Shaping a nanobody against a DUF2171 protein

The target is a DUF2171 domain-containing protein from Pseudomonadota, possibly just one domain of it: MHAEHATIHGEVTYREGDGMPIAIPEGPVELTHADDSVTVSWKEPDENAAGVAALPRHEYDRYVKEGKIVTGGGAGGGAGDGGGD

The starting binder is a nanobody: EVQLLESGGGLVQPGGSLRLSCAASGFTLEYYFMSWVRQAPGKGPEWVSGIIGIGGKTYYADSVQGRFTISRDNSKNTLYLQMNSLRAEDTAVYYCARILSFRYTSGGVSYSFDSRGQGTLVTVSS

Here is the predicted structure of the unmutated complex.
Amino acid sequence: MHAEHATIHGEVTYREGDGMPIAIPEGPVELTHADDSVTVSWKEPDENAAGVAALPRHEYDRYVKEGKIVTGGGAGGGAGDGGGD
Amino acid sequence: EVQLLESGGGLVQPGGSLRLSCAASGFTLEYYFMSWVRQAPGKGPEWVSGIIGIGGKTYYADSVQGRFTISRDNSKNTLYLQMNSLRAEDTAVYYCARILSFRYTSGGVSYSFDSRGQGTLVTVSS
């Protein structure tokens, strides 16, 4: 398992408890893969702010297929996942 | 099953130090955002510090920056918090938590977790 860099390009959301979905800011992120989830971490340049969100594996895979999470430096009509699972 | 067990709390004088430990089982600690959260008597919980990723990127609340150090030993699946220059306001029950979401802004910290231990009490008193 290795840390991976990616870009949020579109609407990717997570929840804090049972609240409304919260958008992950567009731009550079780090990914940390686990068996059942992928954790996204980011820094917000404008607010000197940071965040972390664990996405269920299925949701992460869907965002990659939709092109909203871009990995491996690629973007387009297919998954841009440079590492594959 | 996911389990977290904190230890190392106790009574210490102001200016003293303690090291907290959190033994994790049921998952690989290295792959998750692991944090320390504390709750002082009569107050709500306060996120203290977190560590994530293979490279071990660390985060600290302003109130503990420069005094506390989070670390982990992945071979023992254990999280640590080294607390130096302790103050009375550090008195709290300290919990180890596996974080699902976390935001740090100028307006404060918000977070959620799916697992937390029973806690270990730290009392800082003369």

The site consists of target strands spanning T32 to A54, plus loop residues including M1, H2 and Y14 to G17. The nanobody's CDR3 loop joins it through backbone hydrogen bonds, from binder L100, F102 and Y104 to target A54, V52 and A50 respectively. CDR1 and CDR2 rest against target A34, V52 and the N-terminus.

Residues are numbered sequentially along each chain, not by an antibody scheme, and each mutant is compared with its parent, the best design up to that point. Every structure and binding outcome here is computed rather than measured.

What does F102H do in the middle of CDR3? Predicted affinity decreases sharply, and F102 stays. The parent's backbone bonds to target V52 here, whereas the mutant cannot be placed reliably on the target. Histidine offers the same backbone, so the likely problem is its smaller, more polar ring in a hydrophobic spot.

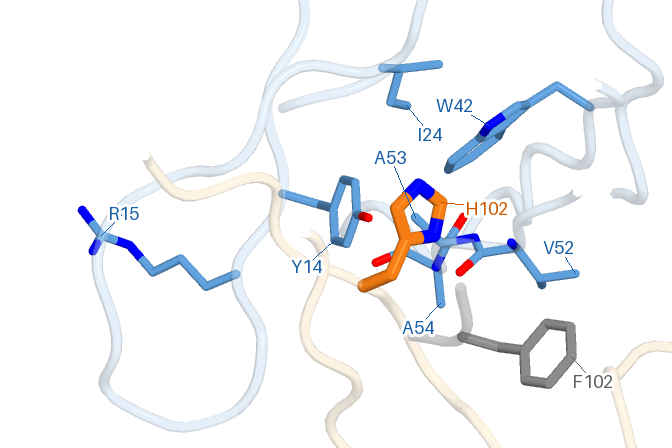
F102H is laid onto the parent's pose near target Y14, W42 and V52, with the old side chain gray, the new one orange and target residues blue. Each close-up shows one of several predicted models, with close polar atoms joined by dashes; the text counts only contacts that most of the models share.

How does G53R fare in CDR2? It ranks worse and is dropped. Glycine has no consistent target contact, and the mutant's binding position is uncertain. Arginine may crowd the loop or alter its shape, but no contact establishes that.

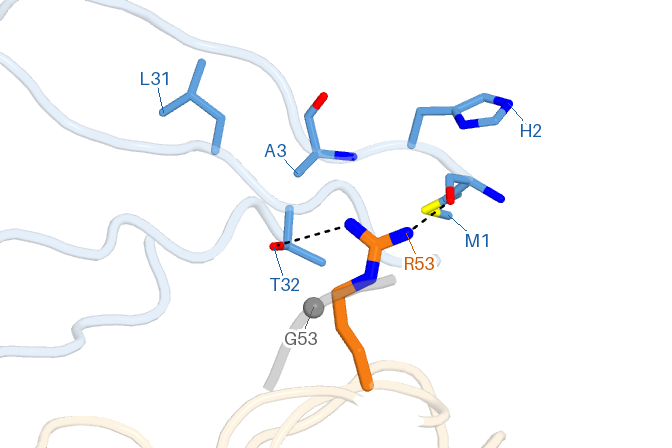
G53R is shown with target M1, H2, L31 and T32.

What about Y104Q in CDR3? The modelled interface improves, making this mutant the parent. Glutamine keeps the backbone hydrogen bond to target A50, so that bond needs no aromatic ring. Elsewhere, binder Y31 loses its packing against target M1, which leaves the gain unexplained.

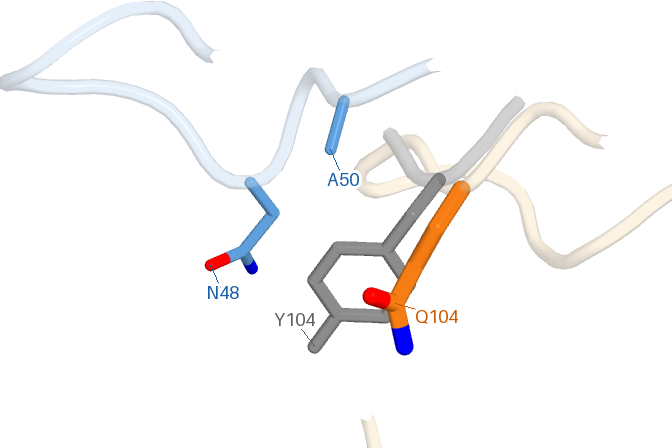
Y104Q appears beside target N48 and A50.

What follows from K57G in CDR2? Predicted binding is stronger, and the replacement is kept. The lysine only grazes target E30, and glycine makes no lasting contact. In the starting design the lysine also lies near target K43, so removing its positive charge may ease repulsion.

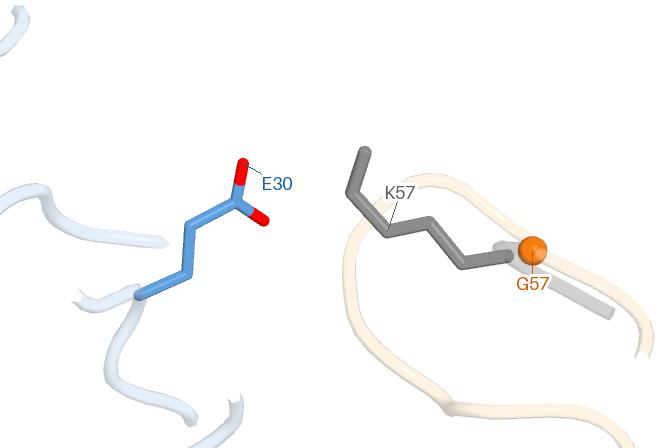
K57G is shown with target E30.

Does S112T in CDR3 make a difference? The predicted effect is neutral, and serine stays. Serine brushes target E16 and G17, while threonine, with its extra methyl group, settles against E16. Binder I52 also gains packing against target T32, but the added contact brings no clear benefit.

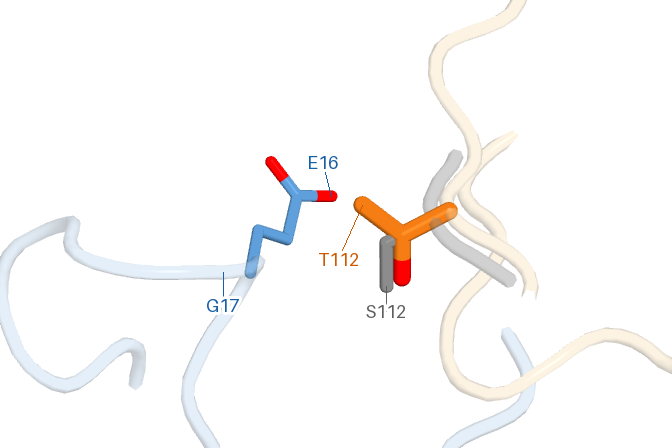
S112T sits beside target E16 and G17.

How does S110K, also in CDR3, compare? Predicted binding is weaker, so the parent stands. Serine hydrogen-bonds to target E16, which lysine hardly reaches despite its opposite charge. Meanwhile, binder R103 trades its salt bridge with target E44 for one with E16, a rearrangement that may account for the loss.

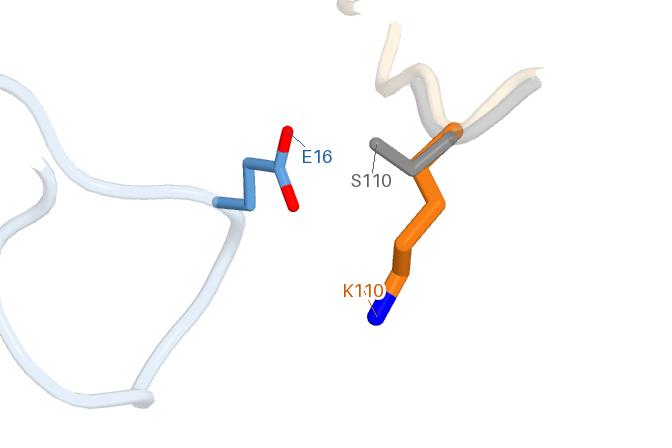
S110K is drawn with target E16.

What happens with the CDR3 charge reversal R103E? The modelled interface deteriorates badly, and the replacement is discarded. Arginine's salt bridge to target E44 gives way to faint contacts with target Y14, A50 and G51, and binder S110 loses its hydrogen bond to target E16. A negative side chain is probably unwelcome near these acidic residues.

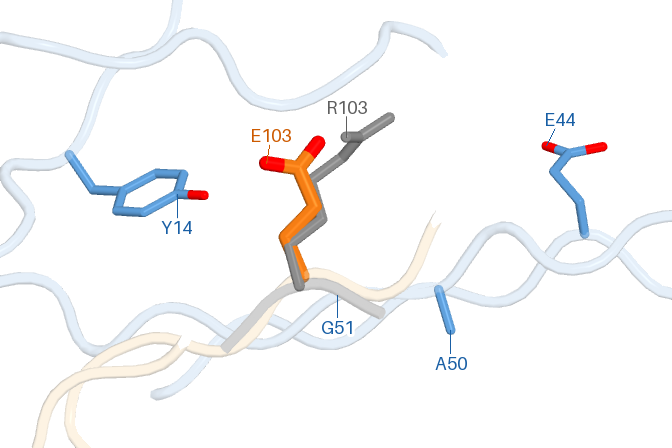
R103E is shown among target Y14, E44, A50 and G51.

What does E30M do in the binder's CDR1? Predicted affinity is about the same, and the parent is retained. Glutamate has no stable partner, and methionine merely skims target T32, which suggests a peripheral position.

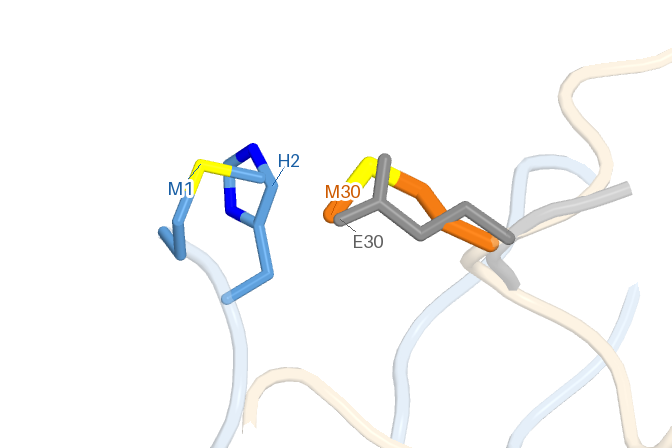
Binder replacement E30M appears with target M1 and H2.

And Y31H, next door in CDR1? Predicted affinity increases, and histidine is carried forward. Tyrosine lies against target H2 and A34, whereas histidine lies against H33 and A34. The smaller ring may fit more comfortably where that target strand turns into a loop.

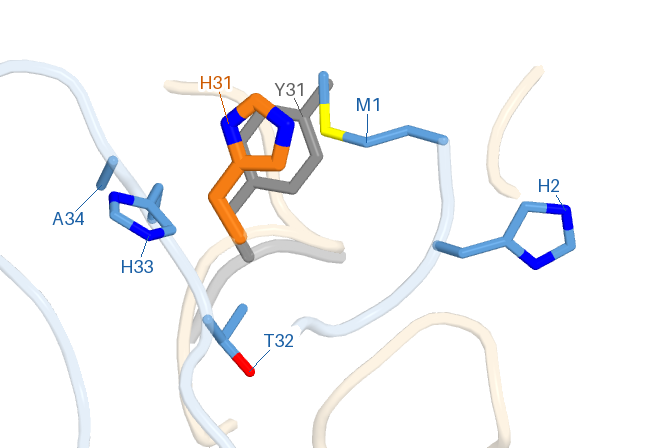
Y31H is shown near target H2, T32, H33 and A34.

What comes of R103Y in CDR3? The predicted effect is positive, and this mutant becomes the parent. Tyrosine replaces the salt bridge to target E44 with a hydrogen bond and packs against target E44, A49 and A50, although binder T105 loses its contact with A49. Keeping a polar link while covering small hydrophobic residues with a ring plausibly outweighs the lost charge.

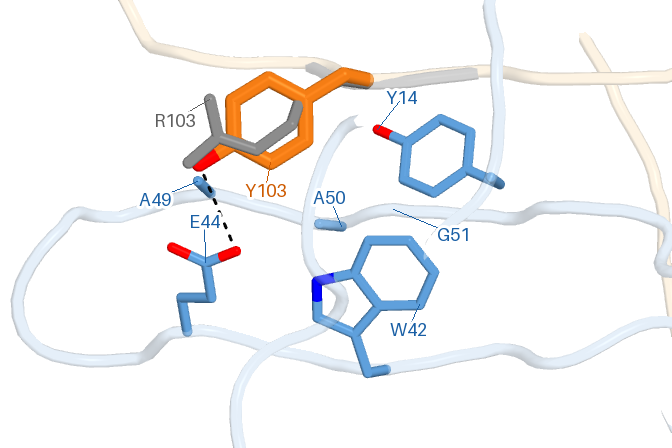
R103Y is drawn among target W42, E44, A49 and A50.

How does Y111H fare further along CDR3? It ranks worse, so tyrosine remains. Both residues make only glancing contact with target E16, and the contacts do not explain the decline.

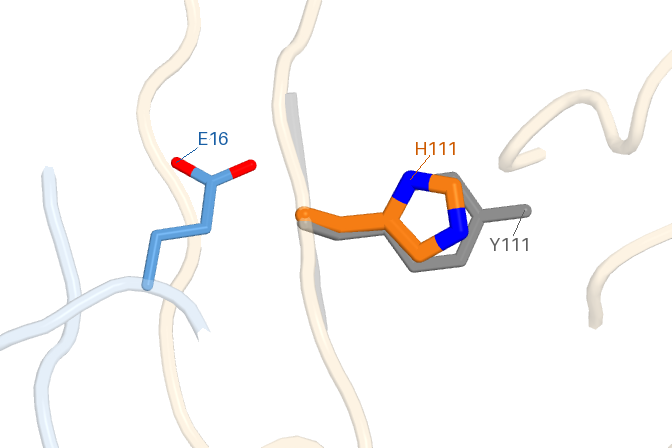
Y111H appears beside target E16.

What is the effect of S110T in CDR3? Predicted binding is essentially unchanged, and serine is retained. The hydrogen bond to target E16 fades to a light touch. Since threonine gives up this bond without a clear penalty, its loss alone is unlikely to explain the lysine result.

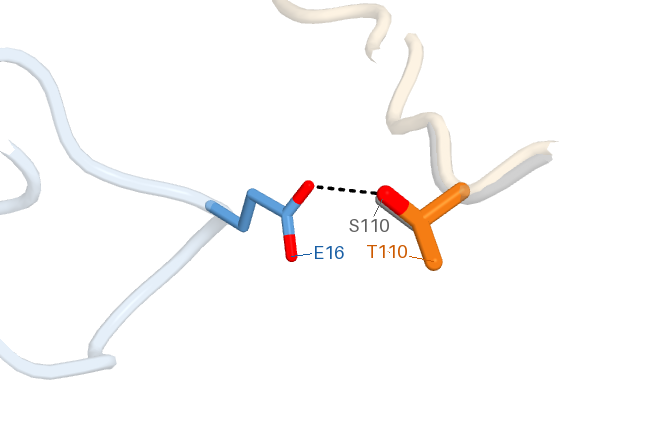
S110T is shown with target E16.

What about Y111F in the same loop? It ranks level with the parent and is not adopted. Like tyrosine, phenylalanine only brushes target E16. Taken with the histidine mutant, this suggests that the hydroxyl is dispensable while a larger, less polar ring helps, perhaps by supporting CDR3 itself.

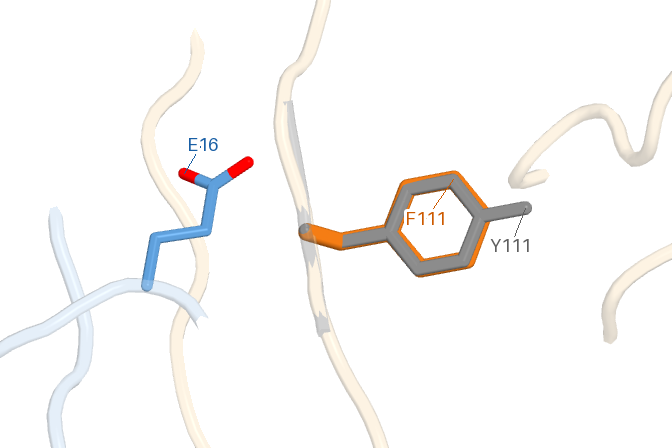
Y111F is drawn beside target E16.

Does I54H in CDR2 change anything? The modelled interface is about as good as before, and isoleucine stays. Isoleucine rests on target M1, and histidine on both M1 and H2. The target's N-terminus seems to accommodate either shape.

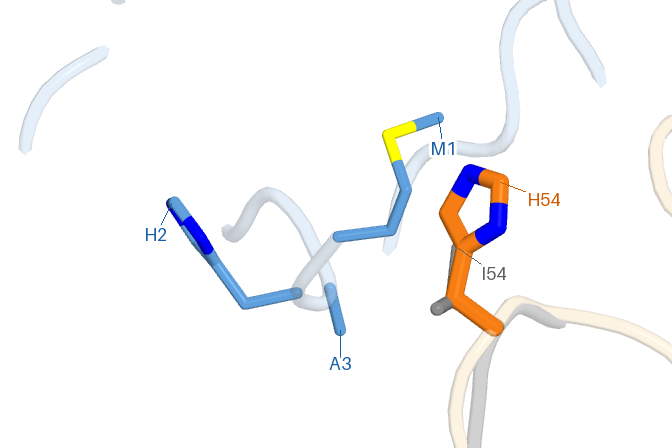
I54H is shown with target M1, H2 and A3.

How does Y103M in CDR3 turn out? Predicted binding is much weaker, so tyrosine is kept. Methionine packs against target W42 but gives up the hydrogen bond to E44 and the packing against E44, A49 and A50. Hydrophobic bulk alone appears insufficient: arginine and tyrosine can both donate a hydrogen bond to E44, while methionine and charged glutamate cannot.

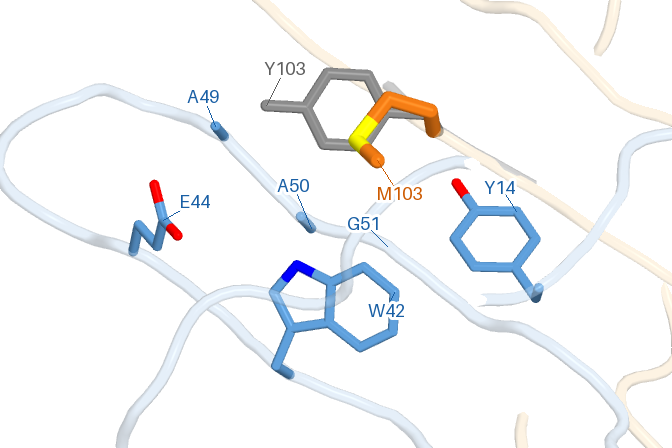
Y103M appears among target W42, E44, A49 and A50.

What does E30W bring to the binder's CDR1? The predicted effect is negligible, and the parent stands. Glutamate here just grazes target M1 and T32, while tryptophan lies against M1. As with methionine at this position, extra hydrophobic surface makes little difference.

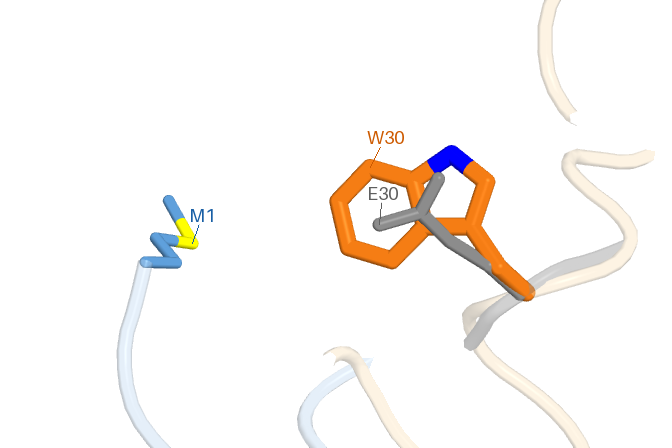
Binder replacement E30W is shown with target M1.

The best design carries Y31H, K57G, R103Y and Y104Q. It ranks far better than the start, and its interface is predicted with confidence. Its sequence is: EVQLLESGGGLVQPGGSLRLSCAASGFTLEHYFMSWVRQAPGKGPEWVSGIIGIGGGTYYADSVQGRFTISRDNSKNTLYLQMNSLRAEDTAVYYCARILSFYQTSGGVSYSFDSRGQGTLVTVSS

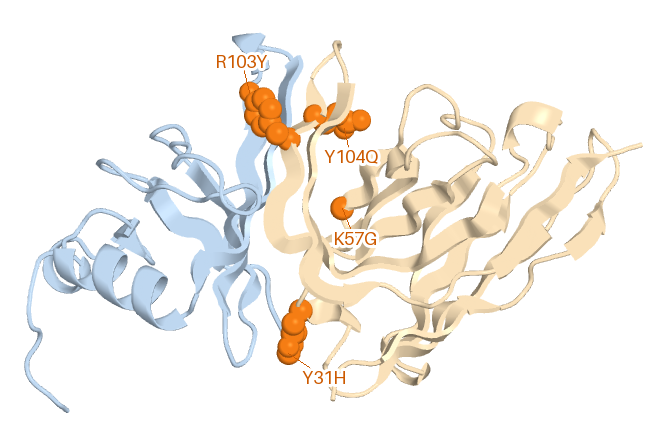
The final complex shows the target in pale blue and the binder in pale orange, with side chains that differ from the start as orange spheres.

Against this target, the predictions favor a CDR3 whose backbone at positions 100, 102 and 104 pairs with the target strand from A50 to A54. Binder position 102 prefers phenylalanine to histidine, and joins binder F33 against target V52. Position 103 does best with tyrosine, which hydrogen-bonds to target E44 while covering A49 and A50. At 104, glutamine is preferred to tyrosine. Around this core, the models favor histidine at binder position 31, against target A34, and glycine over lysine at 57.

The binder choices to avoid, by the same predictions, are histidine at 102 or 111, glutamate or methionine at 103, arginine at 53 and lysine at 110. Position 110 accepts a small hydroxyl side chain, and 111 accepts tyrosine or phenylalanine. Positions 30, 54 and 112 tolerate the replacements tried, but extra contact there brings no clear increase in predicted affinity.